The starting design is a 117-residue nanobody modelled against a C_GCAxxG_C_C family protein from Muribaculaceae. All structures and binding outcomes here are computed, not measured.

Target sequence: MENMKYTLDQRVERARQLRAQGYNCAQCLLLSFDDIIEGDSRLLADISHGFGSGLGASGEICGAVTGSAMVLGLVHKDLPRPELYRHVREAVTAFDNLEGYTDCRDLKKEGGKPCIDLITDAVALLHNRLSAQDA

Starting nanobody: QVQLVESGGGLVQAGDSLRLSCAASGRTDSIFSMGWFRQAPGKERERVASITIALDRIDYADSVKGRFTISRDNAKRTLYLQMNTLKPEDTAVYYCAALQTAKNKYWGQGTQVTVSS

The predicted pose of the binder on its target:
Amino acid sequence: MENMKYTLDQRVERARQLRAQGYNCAQCLLLSFDDIIEGDSRLLADISHGFGSGLGASGEICGAVTGSAMVLGLVHKDLPRPELYRHVREAVTAFDNLEGYTDCRDLKKEGGKPCIDLITDAVALLHNRLSAQDA
Amino acid sequence: QVQLVESGGGLVQAGDSLRLSCAASGRTDSIFSMGWFRQAPGKERERVASITIALDRIDYADSVKGRFTISRDNAKRTLYLQMNTLKPEDTAVYYCAALQTAKNKYWGQGTQVTVSS
């Protein structure tokens, strides 16, 4: 886990490339951390696919947030549940503090950021969180 | 512990310009984003402009695009908002905000901008 191979700029660029290939926000978030998460990338893409557009286009929680939770679950798979939940809760709080909302329907309101900017914001928040833990 | 102090507000006429400043002090070495928000009477606080420092990306509210410019002087640890072609609907208290970590969001005291027609 601790040997992150991508710099922040490289990870953000990977997320942009995934988006350009047609992956949704949850897939982009999860797969942009493929240097440190264990698992078959085809399976990871398939599992995360249904989380797009706020859980299958229902407008619920943003896929960039659920994608972050998936990364944290894989990276912290050996932690006790209360500790893993704390990491996830802090990631959700960071996103909410930055964007003002966590649900896809709210984030897409008039004047909201495009999804790629929400994705790259979430990538940067998570990257910086994981880098601080490595230090 | 980040302290934010705004300055540069005032009373101006429509079409005028103003430049707001936000001096940051304390533990500023890991600020993730900074931005300007505003709150008009009877309205919710809204984002005006922000810099996601980690990504070097600037975002503007649609209502201010082309008129306002956000910038940062890293040496002086100061965030600026250049407001051109001001309109009466820009009247609000303007707040500087900084997000340092997931839990550490800081706000300045606010500075009043009043634009008369």

Numbering is sequential along each chain, not an antibody scheme. The nanobody sits on a mostly helical surface, with Phe32 of CDR1 against target Leu98, Ala124 and Leu125. In CDR2, Leu55 rests on target Thr120 and Ala124, Arg57 forms salt bridges with target Asp117 and Asp121, and Asp59 pairs with target Lys113. CDR3 lies along target Glu90, Ala94, Asn97 and Leu98.

## Mutant 1

With proline in place of Asp59 and isoleucine in place of Lys105, the nanobody is a far poorer predicted binder than the start. It cannot be placed reliably on the target. Proline removes the charge that pairs with target Lys113 and may distort the backbone, while isoleucine cannot make the lysine's hydrogen bond to the backbone of target Asn97.

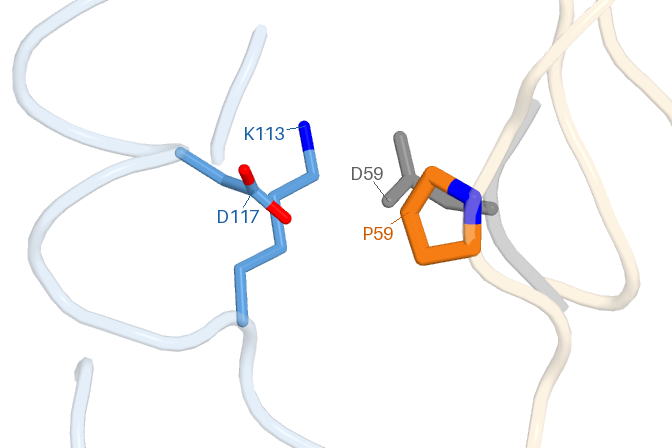
Pro59 is laid onto the earlier pose near target Lys113 and Asp117, with the old side chain gray, the new orange and target residues blue. Throughout, dashed lines are the polar contacts of just the one model drawn; the text goes by what most predictions agree on, which may be fewer bonds.

## Mutant 2

Serine in place of Ala54 underperforms the start in silico. Alanine grazes target Leu8 and Asn128, and serine adds only a faint contact with target Ala124. Its hydroxyl may give up water without gaining a partner.

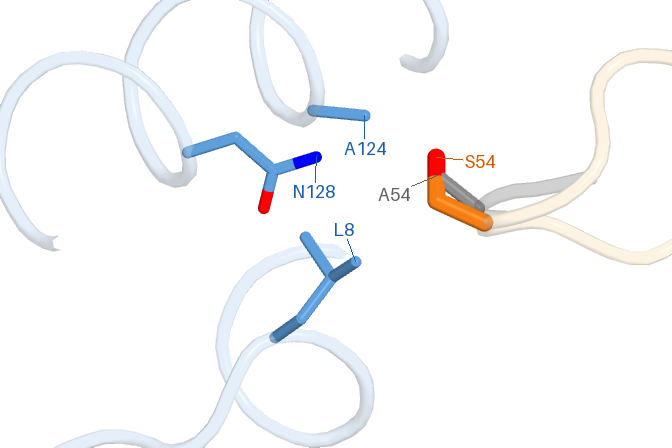
Ser54 is shown with target Leu8, Ala124 and Asn128.

## Mutant 3

Phenylalanine in place of Leu55 and glutamate in place of Arg57 are predicted to destabilize the starting complex severely. No dependable pose emerges. Glutamate would face the like charges of target Asp117 and Asp121, and the larger ring may crowd target Thr120 and Ala124.

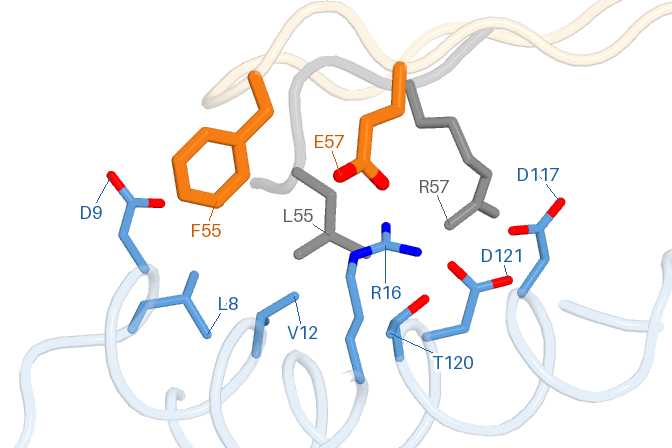
Phe55 and Glu57 are overlaid on the earlier pose near target Val12, Asp117, Thr120 and Asp121.

## Mutant 4

The mutant with serine in place of Ala54 and tryptophan in place of Arg57 greatly underperforms the start in silico. Its placement is uncertain. Serine alone costs less, which implicates tryptophan, a bulky, neutral residue unable to form salt bridges with target Asp117 and Asp121.

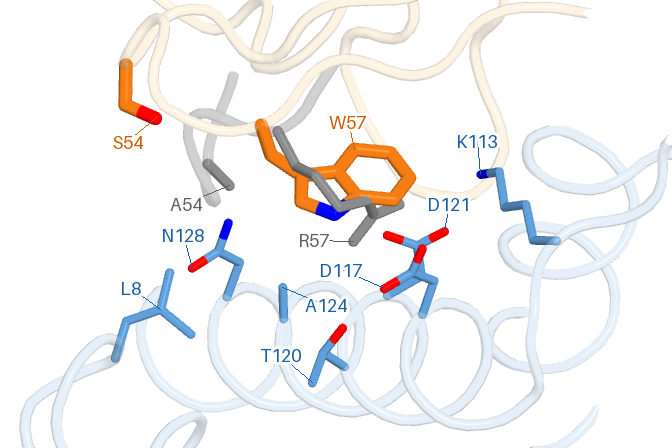
Ser54 and Trp57 are overlaid on the earlier pose near target Leu8, Asp117 and Asp121.

## Mutant 5

Valine in place of Thr52 gives a better predicted binder than the start. Threonine only brushes target Asp121; valine also lightly meets target Leu98 and Lys113, and binder Leu55 settles against Asp121. Trading a hydroxyl for a methyl may suit this edge of the hydrophobic patch. This becomes the best design so far.

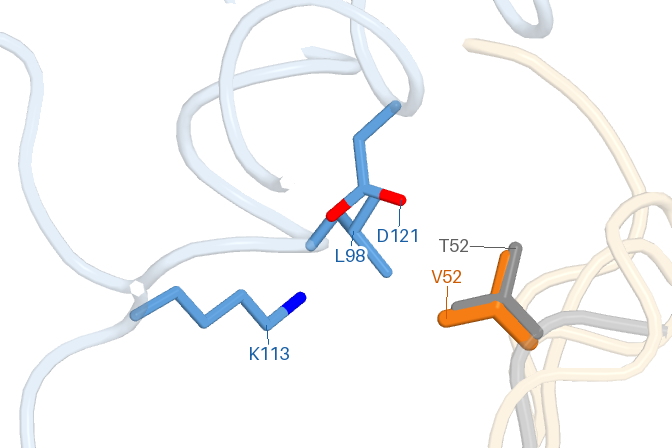
Val52 is shown with target Leu98, Lys113 and Asp121.

## Mutant 6

Glycine in place of Lys103 and isoleucine in place of Lys105 are predicted to stabilize the complex relative to the Val52 design. Position 103 exchanges its salt bridge with target Glu90 for a backbone hydrogen bond to target Asn97, perhaps through glycine's flexibility. Ile105 still lies against Asn97, without the lysine's hydrogen bond, and binder Thr101 gains contact with target Asn128. Both mutations carry forward, their separate contributions unknown.

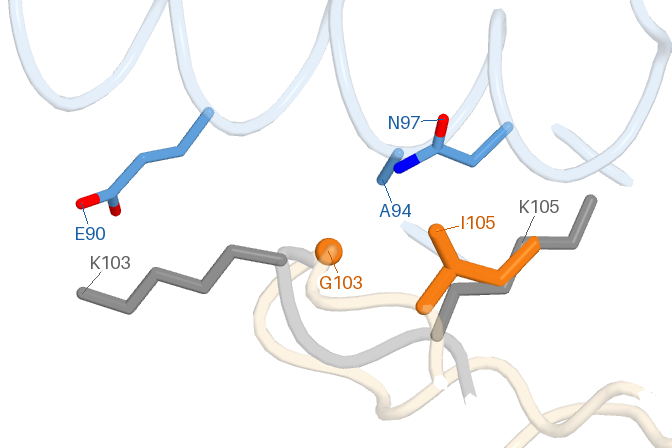
Gly103 and Ile105 appear with target Glu90, Ala94 and Asn97.

## Mutant 7

With glycine in place of Thr101, the mutant underperforms the best design so far in silico. The contact with target Asn128 disappears and nothing steady replaces it, suggesting that a side chain is useful here.

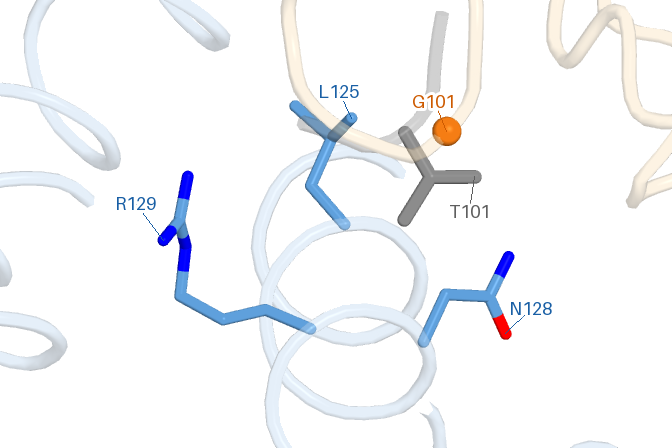
Gly101 is shown with target Leu125, Asn128 and Arg129.

## Mutant 8

Glutamine in place of Leu99 makes a poorer predicted binder. It forms a hydrogen bond to the backbone of target Ala94 but gives up leucine's packing against target Leu98. The polar bond apparently does not repay the lost hydrophobic contact.

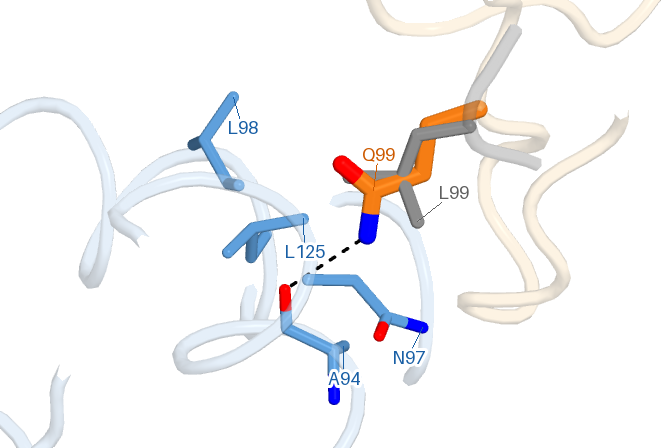
Gln99 appears with target Ala94, Asn97 and Leu98.

## Mutant 9

Alanine in place of Val52 and lysine in place of Arg57 are predicted to destabilize the complex sharply. There is no trustworthy pose to inspect. Lysine keeps the charge but may not span target Asp117 and Asp121 as arginine's broad guanidinium group does. Alanine could also lose valine's light contact with target Leu98.

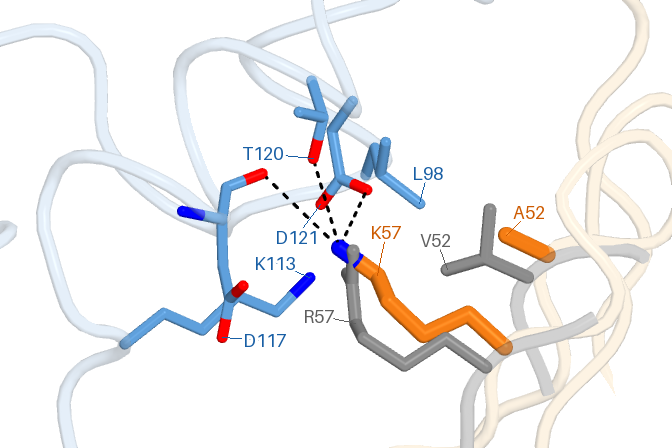
Ala52 and Lys57 are shown with target Leu98, Asp117 and Asp121.

## Mutant 10

Serine in place of Ala102 leaves predicted binding about unchanged and is not kept. Alanine only skims target Glu90 and Arg129, and serine makes no steady contact, so little seems at stake. Binder Arg57 gains a hydrogen bond to target Thr120 without evident benefit.

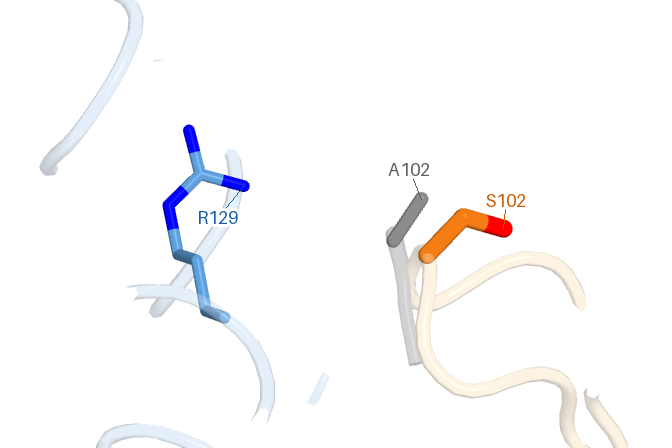
Ser102 is shown with target Arg129.

## Mutant 11

Together, serine in place of Ala102 and alanine in place of Asn104 roughly match the best design so far in silico. Position 102 stays at the fringe of target Glu90 and Arg129, and position 104 has no lasting contact before or after. The pair is not carried forward.

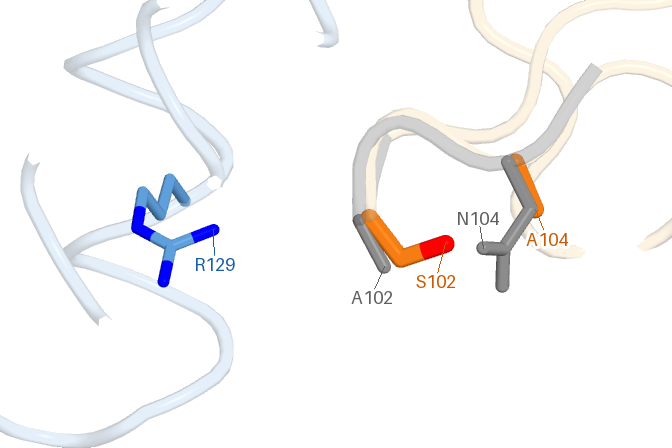
Ser102 and Ala104 appear with target Arg129.

## Mutant 12

The mutant with glutamate in place of Asp56 and alanine in place of Asn104 outperforms the best design so far in silico, and both mutations are kept. Neither position steadily touches the target before or after, so their contacts do not explain the gain. Binder Leu99 adds contact with target Asn97, which may reflect an indirect loop adjustment.

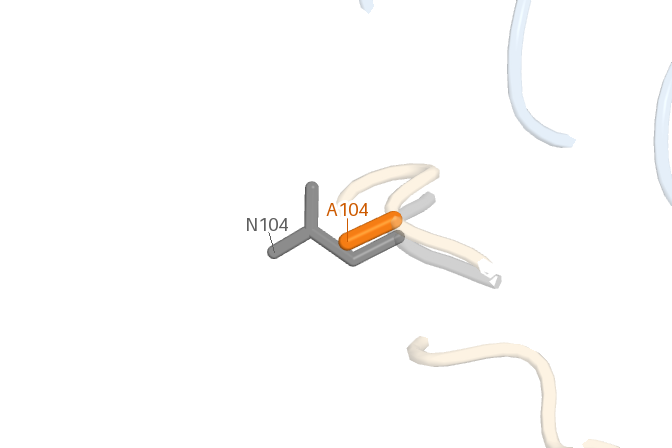
Ala104 is shown with no target residue near enough to draw.

## Mutant 13

Tyrosine in place of Phe32 and valine in place of Thr101 yield a much poorer predicted binder than mutant 12. The binding pose becomes uncertain. Tyrosine may push a hydroxyl into the nonpolar patch of target Leu98, Ala124 and Leu125, while valine removes one beside polar target Asn128 and Arg129. Either could be responsible.

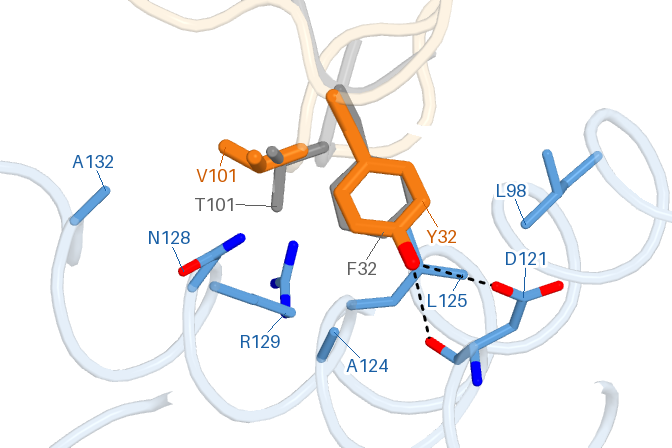
Tyr32 and Val101 appear with target Leu98, Leu125, Asn128 and Arg129.

## Mutant 14

Isoleucine in place of Leu99 and alanine in place of Thr101 are predicted to destabilize the complex. Isoleucine, branched nearer the backbone, keeps target Asn97 and Leu98 but loses Ala94. Alanine only grazes target Asn128 and Arg129, where threonine sits snugly. A new contact between binder Leu55 and target Val12 apparently cannot compensate.

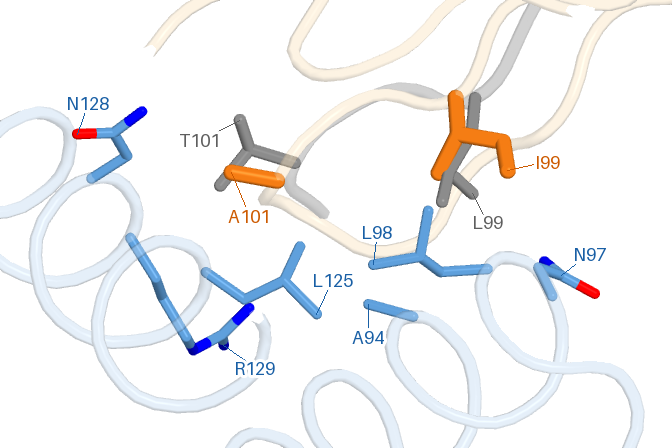
Ile99 and Ala101 are shown with target Ala94, Leu98, Asn128 and Arg129.

## Mutant 15

Combining serine in place of Ala54 with alanine in place of Thr101 underperforms in silico. Ser54 hydrogen-bonds to target Asn128, which binder Phe32 also reaches, but Ala101 has only loose contacts. Binder Arg57 gains a hydrogen bond to the backbone of target Asp117 yet nears the like charge of target Arg16, and binder Asp59 loses packing against target Lys113. The losses seem to outweigh the gains.

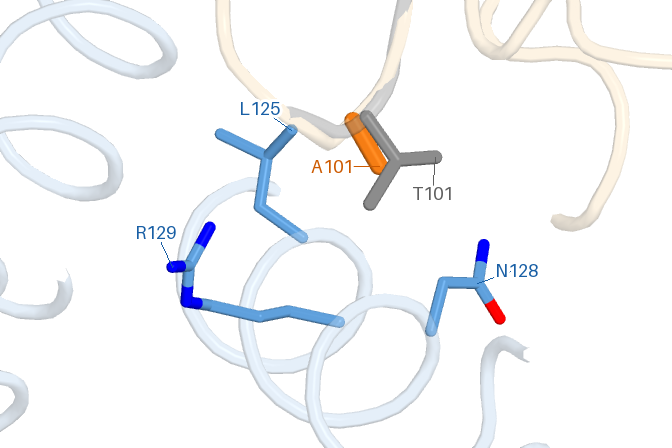
Ala101 appears with target Leu125, Asn128 and Arg129.

## Mutant 16

With isoleucine in place of Leu99 and serine in place of Ala102, the nanobody is a poorer predicted binder. Ile99 again misses target Ala94, and binder Thr101 loses its hold on target Arg129, which Ser102 merely brushes. Since that serine is neutral in mutant 10, isoleucine is the likelier cause.

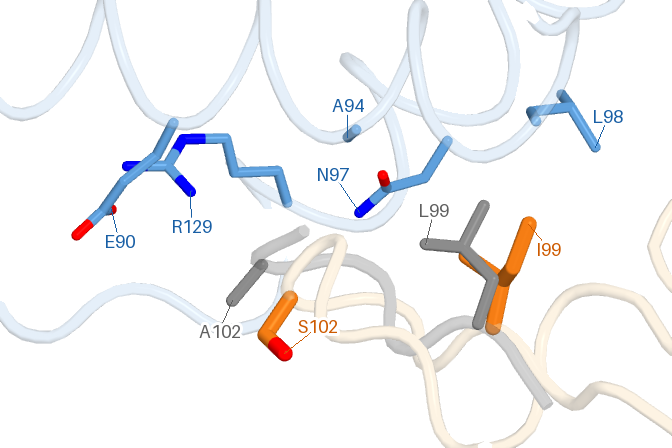
Ile99 and Ser102 are shown with target Ala94, Asn97, Leu98 and Arg129.

## Mutant 17

Leucine in place of Phe32 and lysine in place of Gly103 are predicted to destabilize the complex greatly. No reliable pose is found. Leucine may underfill the patch at target Leu98, Ala124 and Leu125, and restoring lysine may disrupt the binder backbone's hydrogen bond to target Asn97.

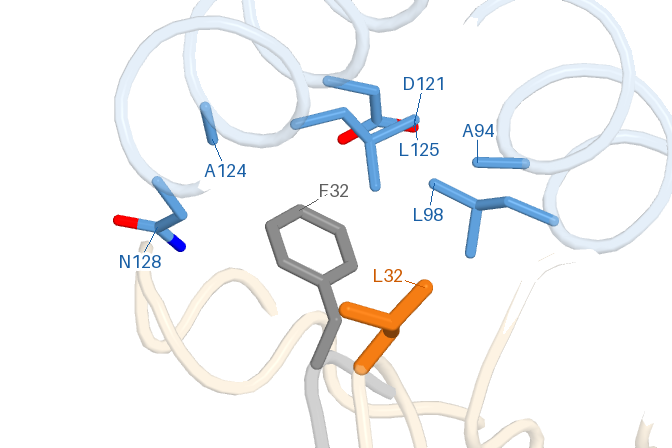
Leu32 appears with target Leu98, Ala124 and Leu125.

## Mutant 18

Glycine in place of Asp59 and serine in place of Gly103 underperform by a wide margin in silico. Without a credible pose, the cause remains open. Gly59 cannot form the salt bridge with target Lys113, and Ser103 may restrict the backbone shape that reaches target Asn97.

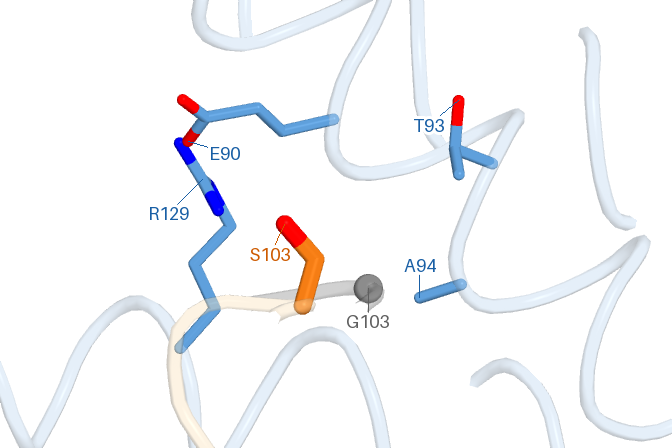
Ser103 is shown with target Glu90, Thr93, Ala94 and Arg129.

## The resulting design

Mutant 12 is the best overall and a far better predicted binder than the start. It carries Val52, Glu56, Gly103, Ala104 and Ile105, and its interface is modelled with confidence.

Final nanobody: QVQLVESGGGLVQAGDSLRLSCAASGRTDSIFSMGWFRQAPGKERERVASIVIALERIDYADSVKGRFTISRDNAKRTLYLQMNTLKPEDTAVYYCAALQTAGAIYWGQGTQVTVSS

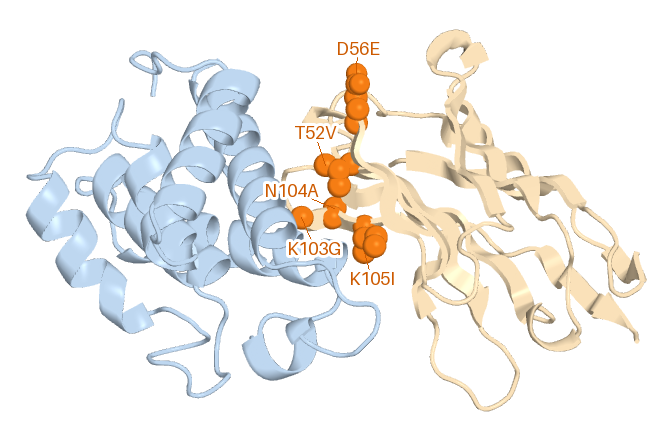
The final complex shows the target in pale blue and the binder in pale orange, with side chains that differ from the start as orange spheres.

## What this target wants

The predictions favor a hydrophobic core flanked by matched charges. Binder Phe32 covers target Leu98, Ala124 and Leu125, Leu55 meets target Thr120 and Ala124, and Leu99 spans target Ala94, Asn97 and Leu98. Binder Arg57 pairs with target Asp117 and Asp121, and Asp59 with target Lys113. Every mutant altering binder position 32, 55, 57 or 59 fares far worse in silico, though each carries two mutations, so no single requirement is isolated.

Around this core, the predictions favor nonpolar valine at binder position 52, threonine at 101 against target Asn128 and Arg129, and flexible Gly103 together with Ile105 at target Asn97. Binder Glu56 and Ala104 help as a pair without steady target contact, and position 102 tolerates alanine or serine. The computed results argue against serine at 54, glutamine or isoleucine at 99, shrinking the side chain at 101, and trading close packing for an extra hydrogen bond.